Design review: a 92-residue minibinder for 1,4-dihydroxy-2-naphthoyl-CoA hydrolase

The target is a bacterial 1,4-dihydroxy-2-naphthoyl-CoA hydrolase.
Target sequence: MENFRFSIPYTVRVADINYGGHVSNAAVLSFFQDARIAYLGHLGDFSELDIGGCGIILPEAQVRYLAEMFLGQQLEIGVRVSELRNSSFIMSYRIERGGAAVAEGTTSLVAFDYQSRRPVRLPGPFRRAVTAFEGF
Starting binder: MRRLKKIIVKVRKEDADGNVADDEFPISPEDGNQDAVVEVFRRLYDADVENENPLIVEELAEIADLSQPGPDLNGRPTTLSIHLDLEWEDEN

Here is the predicted structure of the unmutated complex.
Amino acid sequence: MENFRFSIPYTVRVADINYGGHVSNAAVLSFFQDARIAYLGHLGDFSELDIGGCGIILPEAQVRYLAEMFLGQQLEIGVRVSELRNSSFIMSYRIERGGAAVAEGTTSLVAFDYQSRRPVRLPGPFRRAVTAFEGF
Amino acid sequence: MRRLKKIIVKVRKEDADGNVADDEFPISPEDGNQDAVVEVFRRLYDADVENENPLIVEELAEIADLSQPGPDLNGRPTTLSIHLDLEWEDEN
Repeated sequence: MENFRFSIPYTVRVADINYGGHVSNAAVLSFFQDARIAYLGHLGDFSELDIGGCGIILPEAQVRYLAEMFLGQQLEIGVRVSELRNSSFIMSYRIERGGAAVAEGTTSLVAFDYQSRRPVRLPGPFRRAVTAFEGF
Repeated sequence: MRRLKKIIVKVRKEDADGNVADDEFPISPEDGNQDAVVEVFRRLYDADVENENPLIVEELAEIADLSQPGPDLNGRPTTLSIHLDLEWEDEN
């Protein structure tokens, strides 16, 4: 997938389908989450709850809906970090079906201390892993 | 310890022609409408972080579903943007 060094396969499931017979709008954000979890695990010993001594919060999402998706379709979900800041980062997503884009989006994520409920700086090991993988 | 005072949910919808519709939904503990959005506030307000992060994608997905976005009837692109603006206060 162009501009994405990492992607996961996904097959559309019954749980993703709304009453109208197509993938629900909410399911697209869950597809992004699946890719994000896999990406973090691929970088190292990271998860949504632990990026090297702190967690994350997700205060912002954007989805561009390009085409409807249906039960049993095989998707490829690309994910990358497109920007690193001091305490936050932007992830970008692209979903393809047969090489054609069906959805795109971004999520803003903030390194966060759940105990004090405050943003913190991105942990150094996480920043280095992202920088090495993405080629910044 | 900081305590969540309220959430301002900011939603932007853009259609294939570039028309933009913006909405804001303030949420506090006293609001009883929009069950999915109230549930987001309840999780953040009561904040038991030992088990779950309340600002994970499920909360944003529920807001997206309530907004009912998707490609238009002719399959042309649409865009949904959701931003949660969190107002905190100190517990002293």
Every structure and every binding effect described here is computed; none has been measured.

The first step puts isoleucine in place of Val40, in the binder's first helix, and aspartate in place of Glu50, in a loop. Computed binding goes up, and this version becomes the reference. Neither residue touches the target before or after. The one new contact is a hydrogen bond from the backbone of the binder's Gln68 to the target's Asn25, away from both changes, so the contacts do not explain the gain.

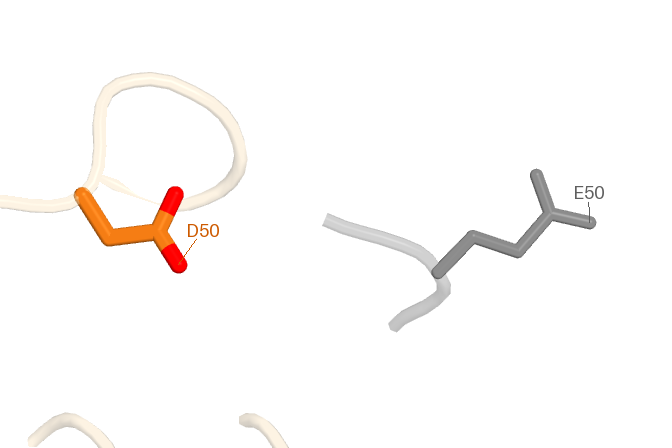
Close-up of aspartate in place of Glu50, with the old side chain gray and the new one orange; no target residue (these would be blue) is close enough to be drawn. In every panel, a dashed line is a polar contact in that particular model; some don't hold up in repeat predictions, and the text doesn't count them.

The next step combines methionine in place of Arg2, phenylalanine in place of Tyr45, proline in place of Ala47 and proline in place of Gln68. Computed binding falls sharply, and the reference stays. Arg2, in the loop at the start of the chain, hydrogen-bonds to the target's Arg117 through both backbone and side chain; Met2 only grazes it. Pro68 loses the backbone bond to the target's Asn25, and the binder shifts on the surface. Methionine's side chain cannot replace arginine's polar contacts, which probably contributes, though four changes arrive together.

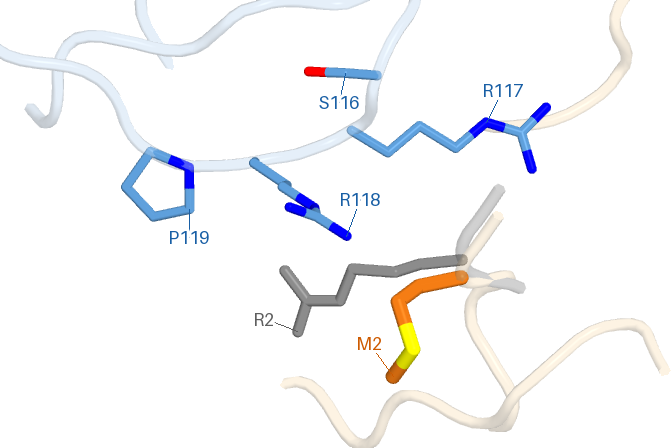
Close-up of methionine in place of Arg2, near the target's Ser116, Arg117, Arg118 and Pro119.

Now tyrosine replaces Ala64, histidine replaces Pro69, tyrosine replaces Ile82 and isoleucine replaces His83. The variant is predicted to bind more weakly than the reference, which is kept. Yet Tyr82, in the third strand, keeps its backbone pairing with the target's Ala61 and adds contact with Leu29, while Ile83 presses against the target's Glu60. Tyr64 touches nothing steadily, and His69 stays at the margin. The contacts do not account for the loss.

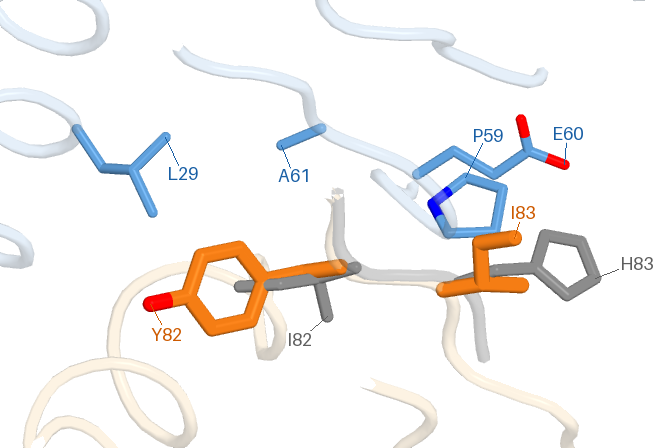
Close-up of tyrosine in place of Ile82 and isoleucine in place of His83, near the target's Leu29, Pro59, Glu60 and Ala61.

In the following step, glutamine takes the place of Asn53, leucine of Glu59, leucine of Ser81 and phenylalanine of Leu86. Computed binding goes up, and this design becomes the reference. Asn53, in the second helix, had no steady contact; Gln53 hydrogen-bonds to the target's Glu48 and to the backbone of Leu58, and also lies against Ile56 and Ile57. In the third strand, Leu81 trades a hydrogen bond to the target's Gln62 for packing on Glu60 and Gln62, and Phe86 meets Ile57 and Pro59. Leu59 makes no contact. Glutamine's longer side chain plausibly helps it reach, but the whole binder also shifts, so no single change earns the credit.

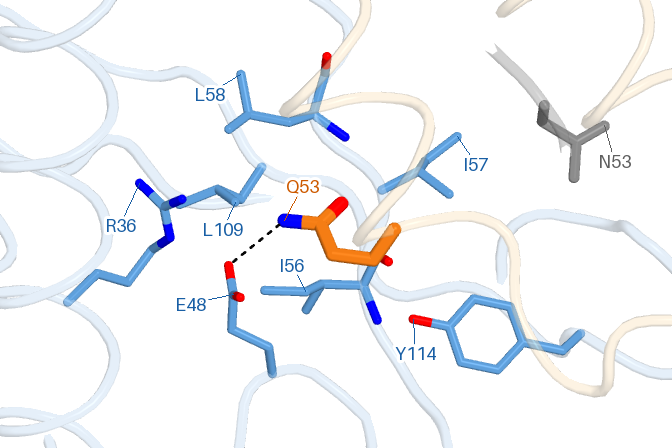
Close-up of glutamine in place of Asn53, near the target's Glu48, Ile56, Ile57, Leu58 and Tyr114.

The next set is leucine in place of Gln53, glutamate in place of Asp65, methionine in place of Leu80 and glutamate in place of Phe86. It is predicted to bind more weakly, so the reference holds. Leu53 still packs against the target's Glu48 and Leu58 but loses both hydrogen bonds, and Glu86 loses contact with Ile57 and Pro59. Glu65 and Met80 largely preserve what was there. A likely factor is that leucine cannot answer the polar groups glutamine was bonded to.

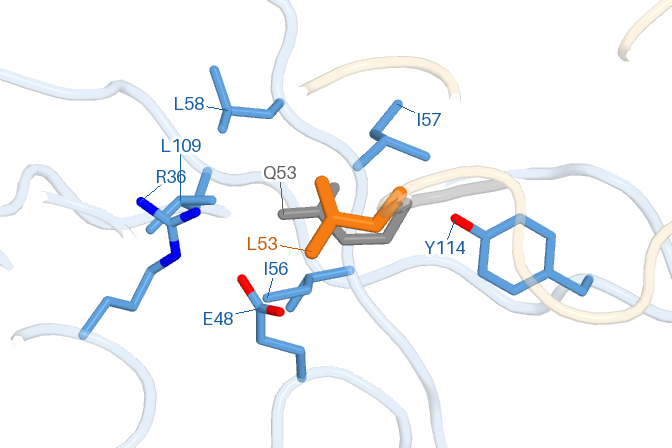
Close-up of leucine in place of Gln53, near the target's Glu48, Ile56, Ile57 and Leu58.

This step brings alanine in place of Arg3, methionine in place of Val57, valine in place of Ala61 and alanine in place of Phe86. Computed binding hardly moves, and the reference is kept. Met57 packs on the target's Gln33 just as Val57 did, and position 3 stays at the edge of Arg117. Val61 holds Ala26 less firmly, and Ala86 no longer reaches Ile57 or Pro59. The packing from Phe86 may therefore be worth little, unless another change compensates.

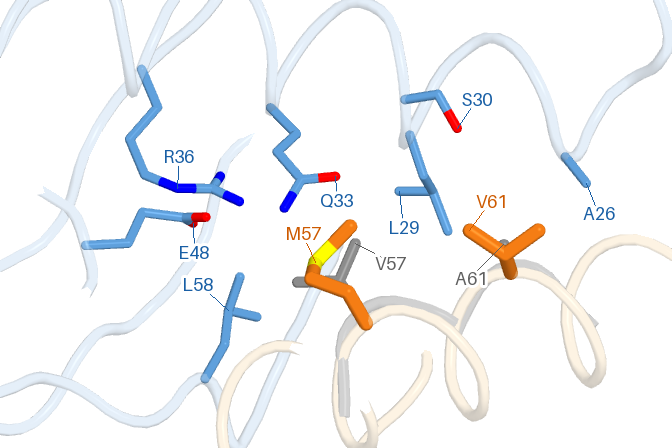
Close-up of methionine in place of Val57 and valine in place of Ala61, near the target's Ala26, Leu29, Ser30 and Gln33.

Here tryptophan replaces Arg2, serine replaces Ala61, alanine replaces Pro69 and phenylalanine replaces Leu80. Computed binding drops by a large margin, leaving the reference in place. Trp2 keeps a backbone bond to the target's Arg117 and finds Pro119, but arginine's side-chain bond is gone. Ser61 touches Ala26 only lightly, Ala69 remains peripheral, and Phe80 pairs with Tyr65 instead of Val63. Bulky tryptophan and phenylalanine may fit poorly where arginine and leucine sat, though the step cannot separate them.

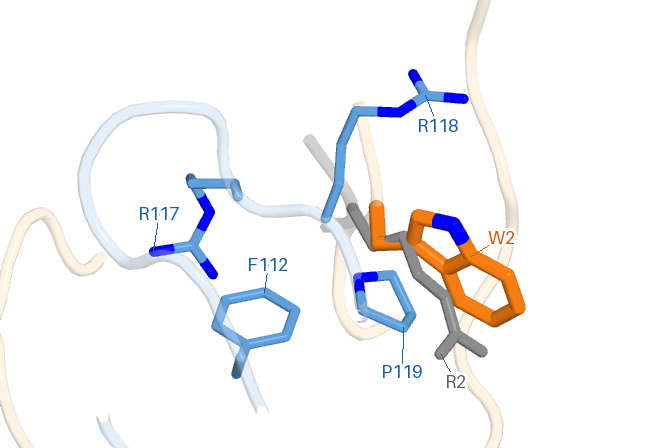
Close-up of tryptophan in place of Arg2, near the target's Phe112, Arg117, Arg118 and Pro119.

Another combination has glutamine in place of Arg2, glutamate in place of Asn51, isoleucine in place of Gly70 and leucine in place of Ile82. It is predicted to bind more weakly, and the reference stands. Gln2 barely meets the target's Ser116 and Arg117. Glu51 loses the contacts Asn51 had with Leu49 and Tyr114, and Ile70 gives up a backbone bond to Asn25 for packing on Tyr65. Leu82 keeps its strand pairing with Ala61. Glutamine is polar but shorter than arginine, which may be why it falls short.

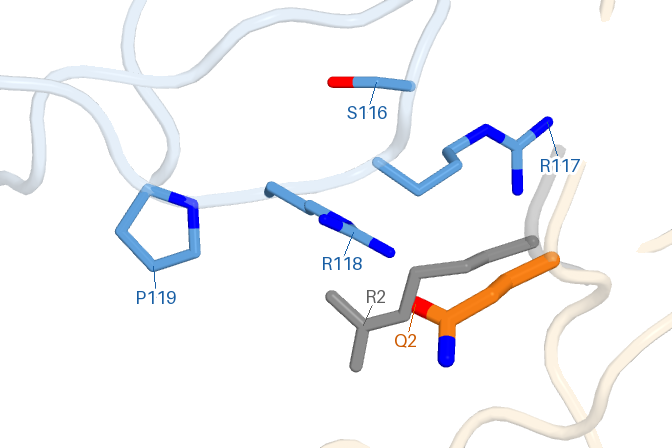
Close-up of glutamine in place of Arg2, near the target's Ser116, Arg117, Arg118 and Pro119.

The changes now are tryptophan in place of Ala47, methionine in place of Ala61, tyrosine in place of Gln68 and threonine in place of Pro77. Computed binding is essentially level with the reference, which is retained. Trp47, in a loop, gains a backbone bond to and packing on the target's Arg117; Met61, in the second helix, spreads over Ala26, Leu29 and Ser30. Against that, Thr77 loses Arg64 and Leu66, and Tyr68 loses its light touch on Asn25. Gains and losses may simply offset.

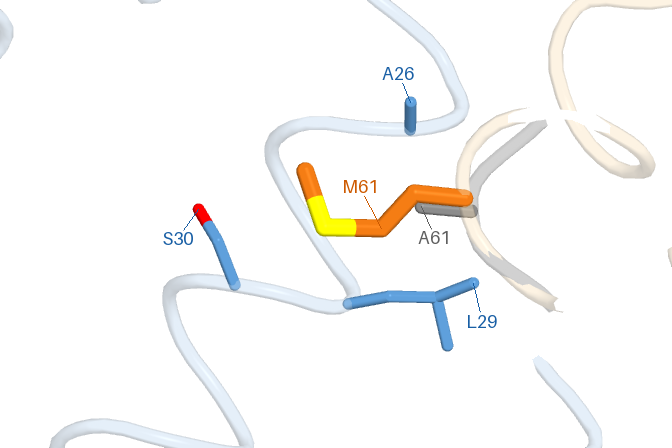
Close-up of methionine in place of Ala61, near the target's Ala26, Leu29 and Ser30.

A smaller step puts aspartate in place of Asn19, in the second strand, and threonine in place of Ser67, in a loop. Computed binding stays where it was, and so does the reference. Neither position has a steady contact with the target in either form, which fits the flat result.

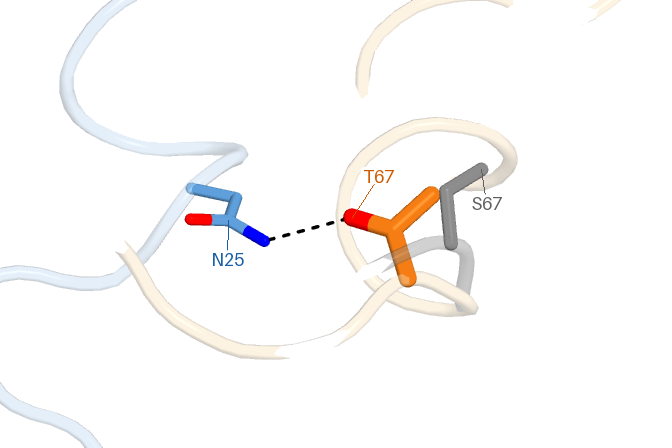
Close-up of threonine in place of Ser67, with the target's Asn25.

Threonine in place of Ser67 returns, now with aspartate in place of Ala47. Again there is no real change in computed binding, and the reference remains. Asp47 forms a salt bridge with the target's Arg117, where alanine only brushed it. Opposite charges suit each other, but an exposed salt bridge often adds little, which may be the case here.

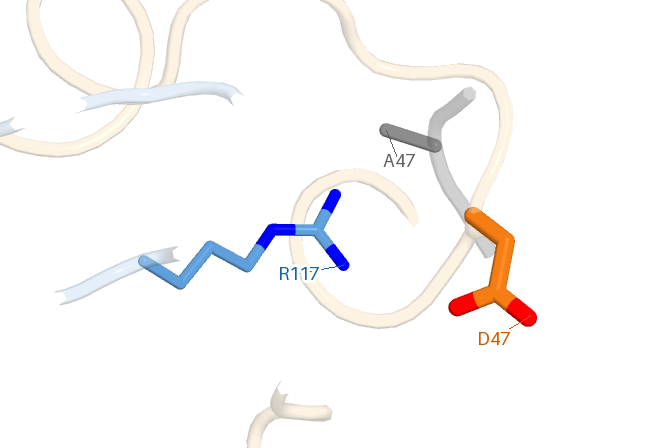
Close-up of aspartate in place of Ala47, with the target's Arg117.

Glutamate in place of Pro69 and tyrosine in place of Leu81 come next. The variant is computed to bind about as well as the reference, which is not replaced. Glu69, in its loop, is as marginal to the target's Asn25 as proline was. Tyr81 still packs on Gln62 but leaves Glu60, and the neighbouring His83 loses its hydrogen bond to Glu60. Tyrosine is large and partly nonpolar, so it can probably stand in for much of leucine's packing.

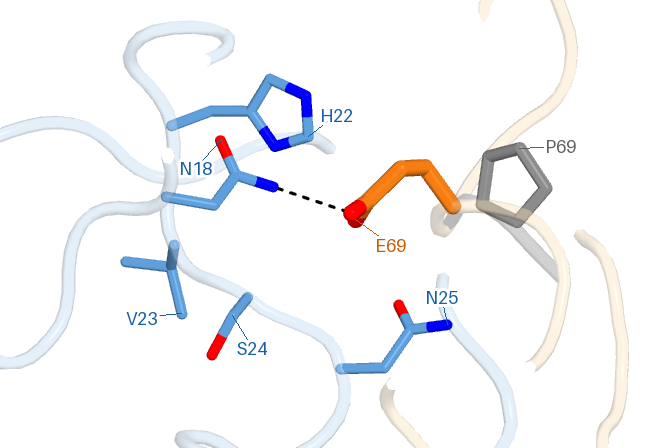
Close-up of glutamate in place of Pro69, near the target's Asn18, His22, Val23, Ser24 and Asn25.

The next pair is aspartate in place of Asn19 and aspartate in place of Ala47. Computed binding is unchanged for practical purposes, and the reference stays. Asp19 touches nothing, and this time Asp47 only skims the target's Arg117, so the salt bridge seen two steps earlier is not dependable.

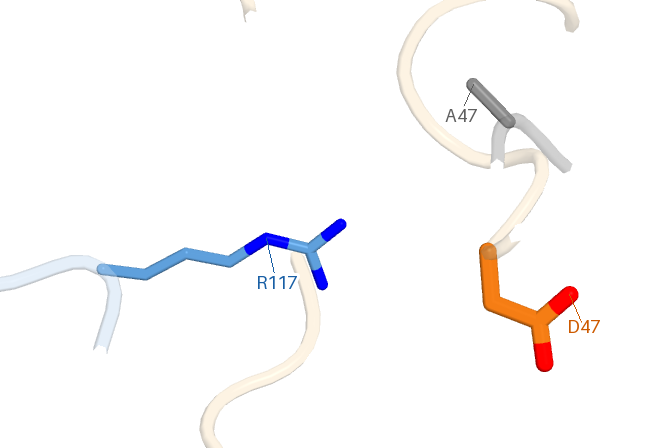
Close-up of aspartate in place of Ala47, modelled together with aspartate in place of Asn19, with the target's Arg117.

Aspartate in place of Ala47 is then joined by arginine in place of Ile56, methionine in place of Ala61 and methionine in place of Phe86. Computed binding collapses, and the reference is kept. The model no longer settles on a trustworthy arrangement, so new contacts cannot be read. Asp47 and Met61 each appeared earlier without harm, which turns suspicion to the other two. Ile56 packs on the target's Ile57 and Leu58, and a charged arginine is an unlikely substitute there, but Met86 is not ruled out.

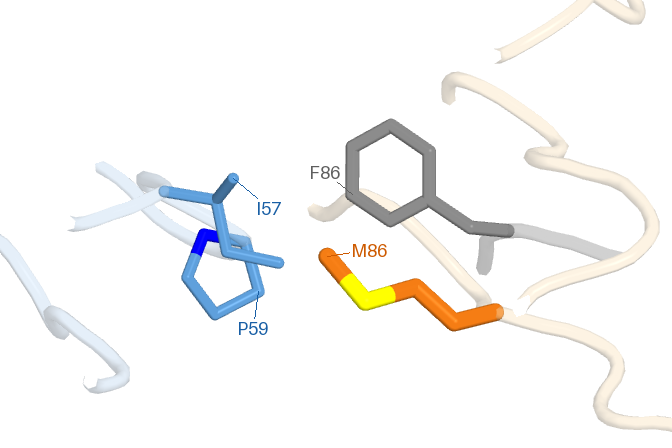
Close-up of methionine in place of Phe86, near the target's Ile57 and Pro59.

Two changes in the second helix follow: glutamine in place of Leu60 and leucine in place of Ala64. Computed binding again falls steeply, without a reliable arrangement, and the reference is untouched. In the reference, Leu60 packs on the target's Leu58, while Ala64 lies against Asn25 and bonds to it through its backbone. Glutamine is more polar than the contact it replaces, and leucine bulkier; either could be to blame.

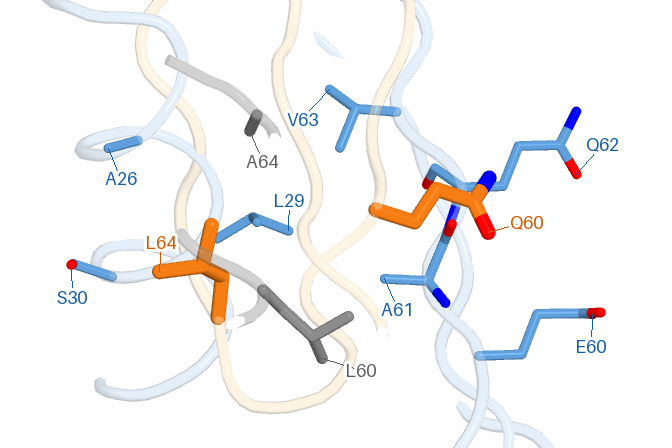
Close-up of leucine in place of Ala64 and glutamine in place of Leu60, near the target's Ala26, Leu29, Ser30 and Ala61.

This step tries lysine in place of Arg2, aspartate in place of Glu52, isoleucine in place of Leu80 and phenylalanine in place of Leu81. It is predicted to bind more weakly than the reference, which carries on. Lys2 keeps the positive charge and the backbone bond to the target's Arg117 but loses the side-chain bond. Asp52 retains the salt bridge with Arg117, Phe81 retains its packing, and Ile80 moves from Tyr65 to Val63. Since lysine preserves charge, the loss hints that arginine's extra hydrogen-bonding capacity matters.

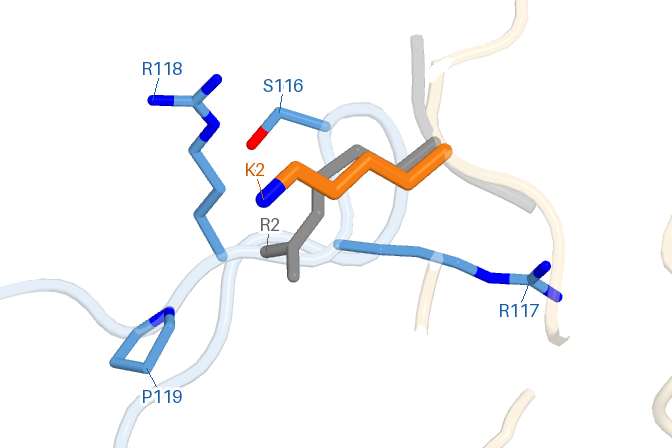
Close-up of lysine in place of Arg2, near the target's Ser116, Arg117, Arg118 and Pro119.

Isoleucine in place of Ala64, leucine in place of Pro69, isoleucine in place of Leu80 and histidine in place of Phe86 form the next set. Computed binding drops heavily, and the reference holds. Ile64 loses both the packing and the backbone bond to the target's Asn25. Leu69 loses its slight touch there, and His86 only grazes Ile57, while Ile80 keeps its contacts with Val63 and Tyr65. The added bulk at position 64 is a plausible cause, but not an isolated one.

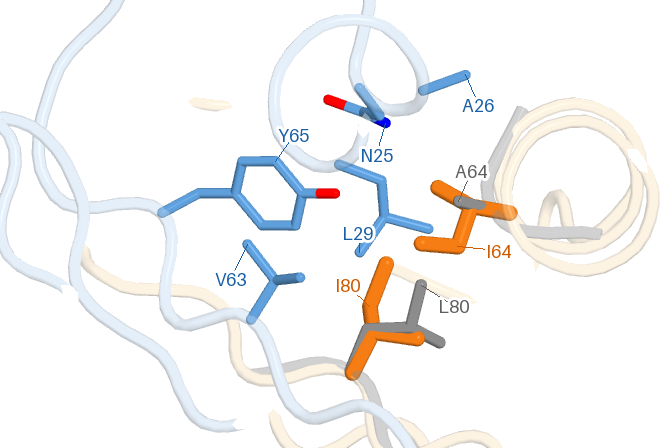
Close-up of isoleucine in place of Leu80 and isoleucine in place of Ala64, near the target's Asn25, Ala26, Leu29, Val63 and Tyr65.

Next come valine in place of Asp50, arginine in place of Gln53, serine in place of Gln68 and histidine in place of Pro71. The result is predicted to bind more weakly, so the reference remains. Arg53 abandons the target's Glu48 and Leu58 for Leu49, and His71 keeps Tyr65 but loses Leu66, Ala67 and Glu68. Val50 and Ser68 are marginal, as their predecessors were. Arginine's greater size may keep it from sitting where glutamine did.

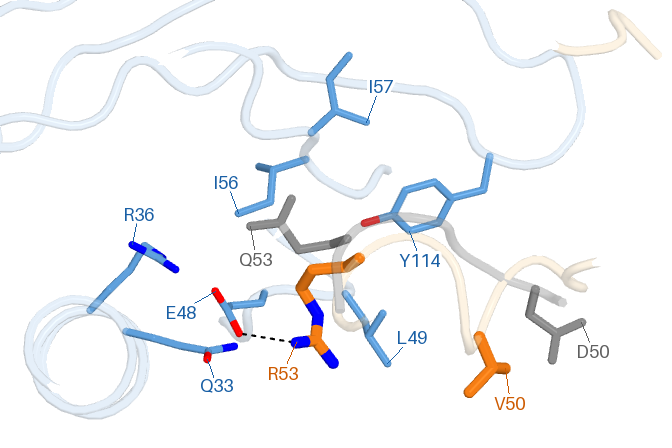
Close-up of arginine in place of Gln53 and valine in place of Asp50, near the target's Glu48, Leu49, Ile56, Ile57 and Tyr114.

The last step gathers aspartate in place of Asn19, aspartate in place of Ala47 and threonine in place of Ser67, and adds aspartate in place of Asn74, in a loop. Computed binding goes up, and this design becomes the reference. Thr67 now hydrogen-bonds to the target's Asn25; Asp47 only skims Arg117, and Asp19 and Asp74 touch nothing. The first three, tried in pairs, changed little, so the gain may come from Asp74 or from the full combination. The contacts do not settle which.

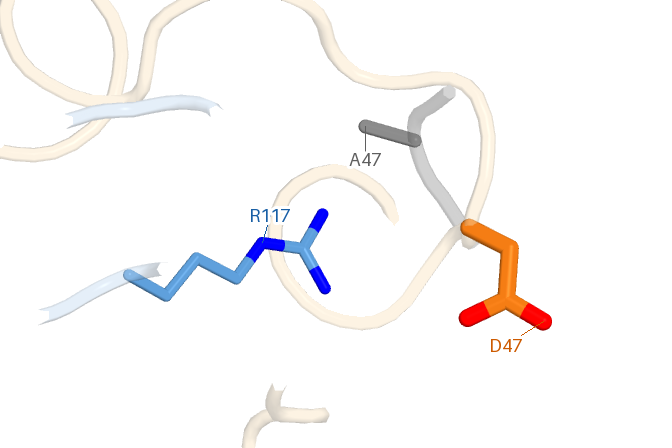
Close-up of aspartate in place of Ala47, from the step that also changes Asn19, Ser67 and Asn74, with the target's Arg117.

The final reference is the best design overall, and its computed binding is far better than the starting binder's.
Final binder: MRRLKKIIVKVRKEDADGDVADDEFPISPEDGNQDAVVEIFRRLYDDDVDNEQPLIVELLAEIADLTQPGPDLDGRPTTLLIHLDFEWEDEN

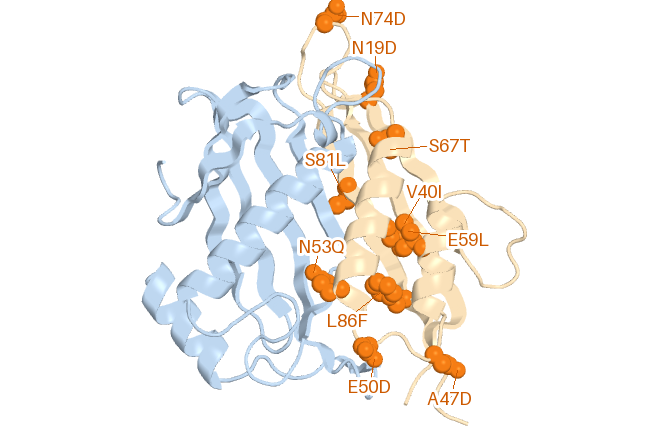
The whole final complex, with the target pale blue, the binder pale orange and the side chains that differ from the start shown as orange spheres.

What this target wants, as far as the predictions go, is a binder that holds it in three places. At the target's Arg117, they favor arginine at position 2: methionine, tryptophan, glutamine and lysine all accompany losses, though never alone. Acidic Glu52 suits the same arginine, whereas an acid at position 47 is tolerated rather than clearly useful.

Along the second helix, the predictions favor glutamine at position 53, able to bond to Glu48 and Leu58; leucine and arginine there both come with weaker computed binding. Nonpolar Ile56 and Leu60 suit the target's Ile57 and Leu58, and polar or charged replacements are best avoided, with the caution that each was tried only once and in company. Position 64 should stay small, since tyrosine, leucine and isoleucine all coincide with losses. Position 61 is more forgiving: valine and methionine can both be neutral.

The third strand pairs with the target's edge from Pro59 to Tyr65 through its backbone, so side chains there should leave that pairing undisturbed. Leucine at position 80 is the safest choice, as methionine, phenylalanine and isoleucine all appear in weaker variants. Position 81 accepts leucine or tyrosine. Phe86 packs well but may be dispensable, because alanine was neutral in its one trial. Finally, changes far from the target can accompany real predicted gains, so a residue without contacts is still worth testing.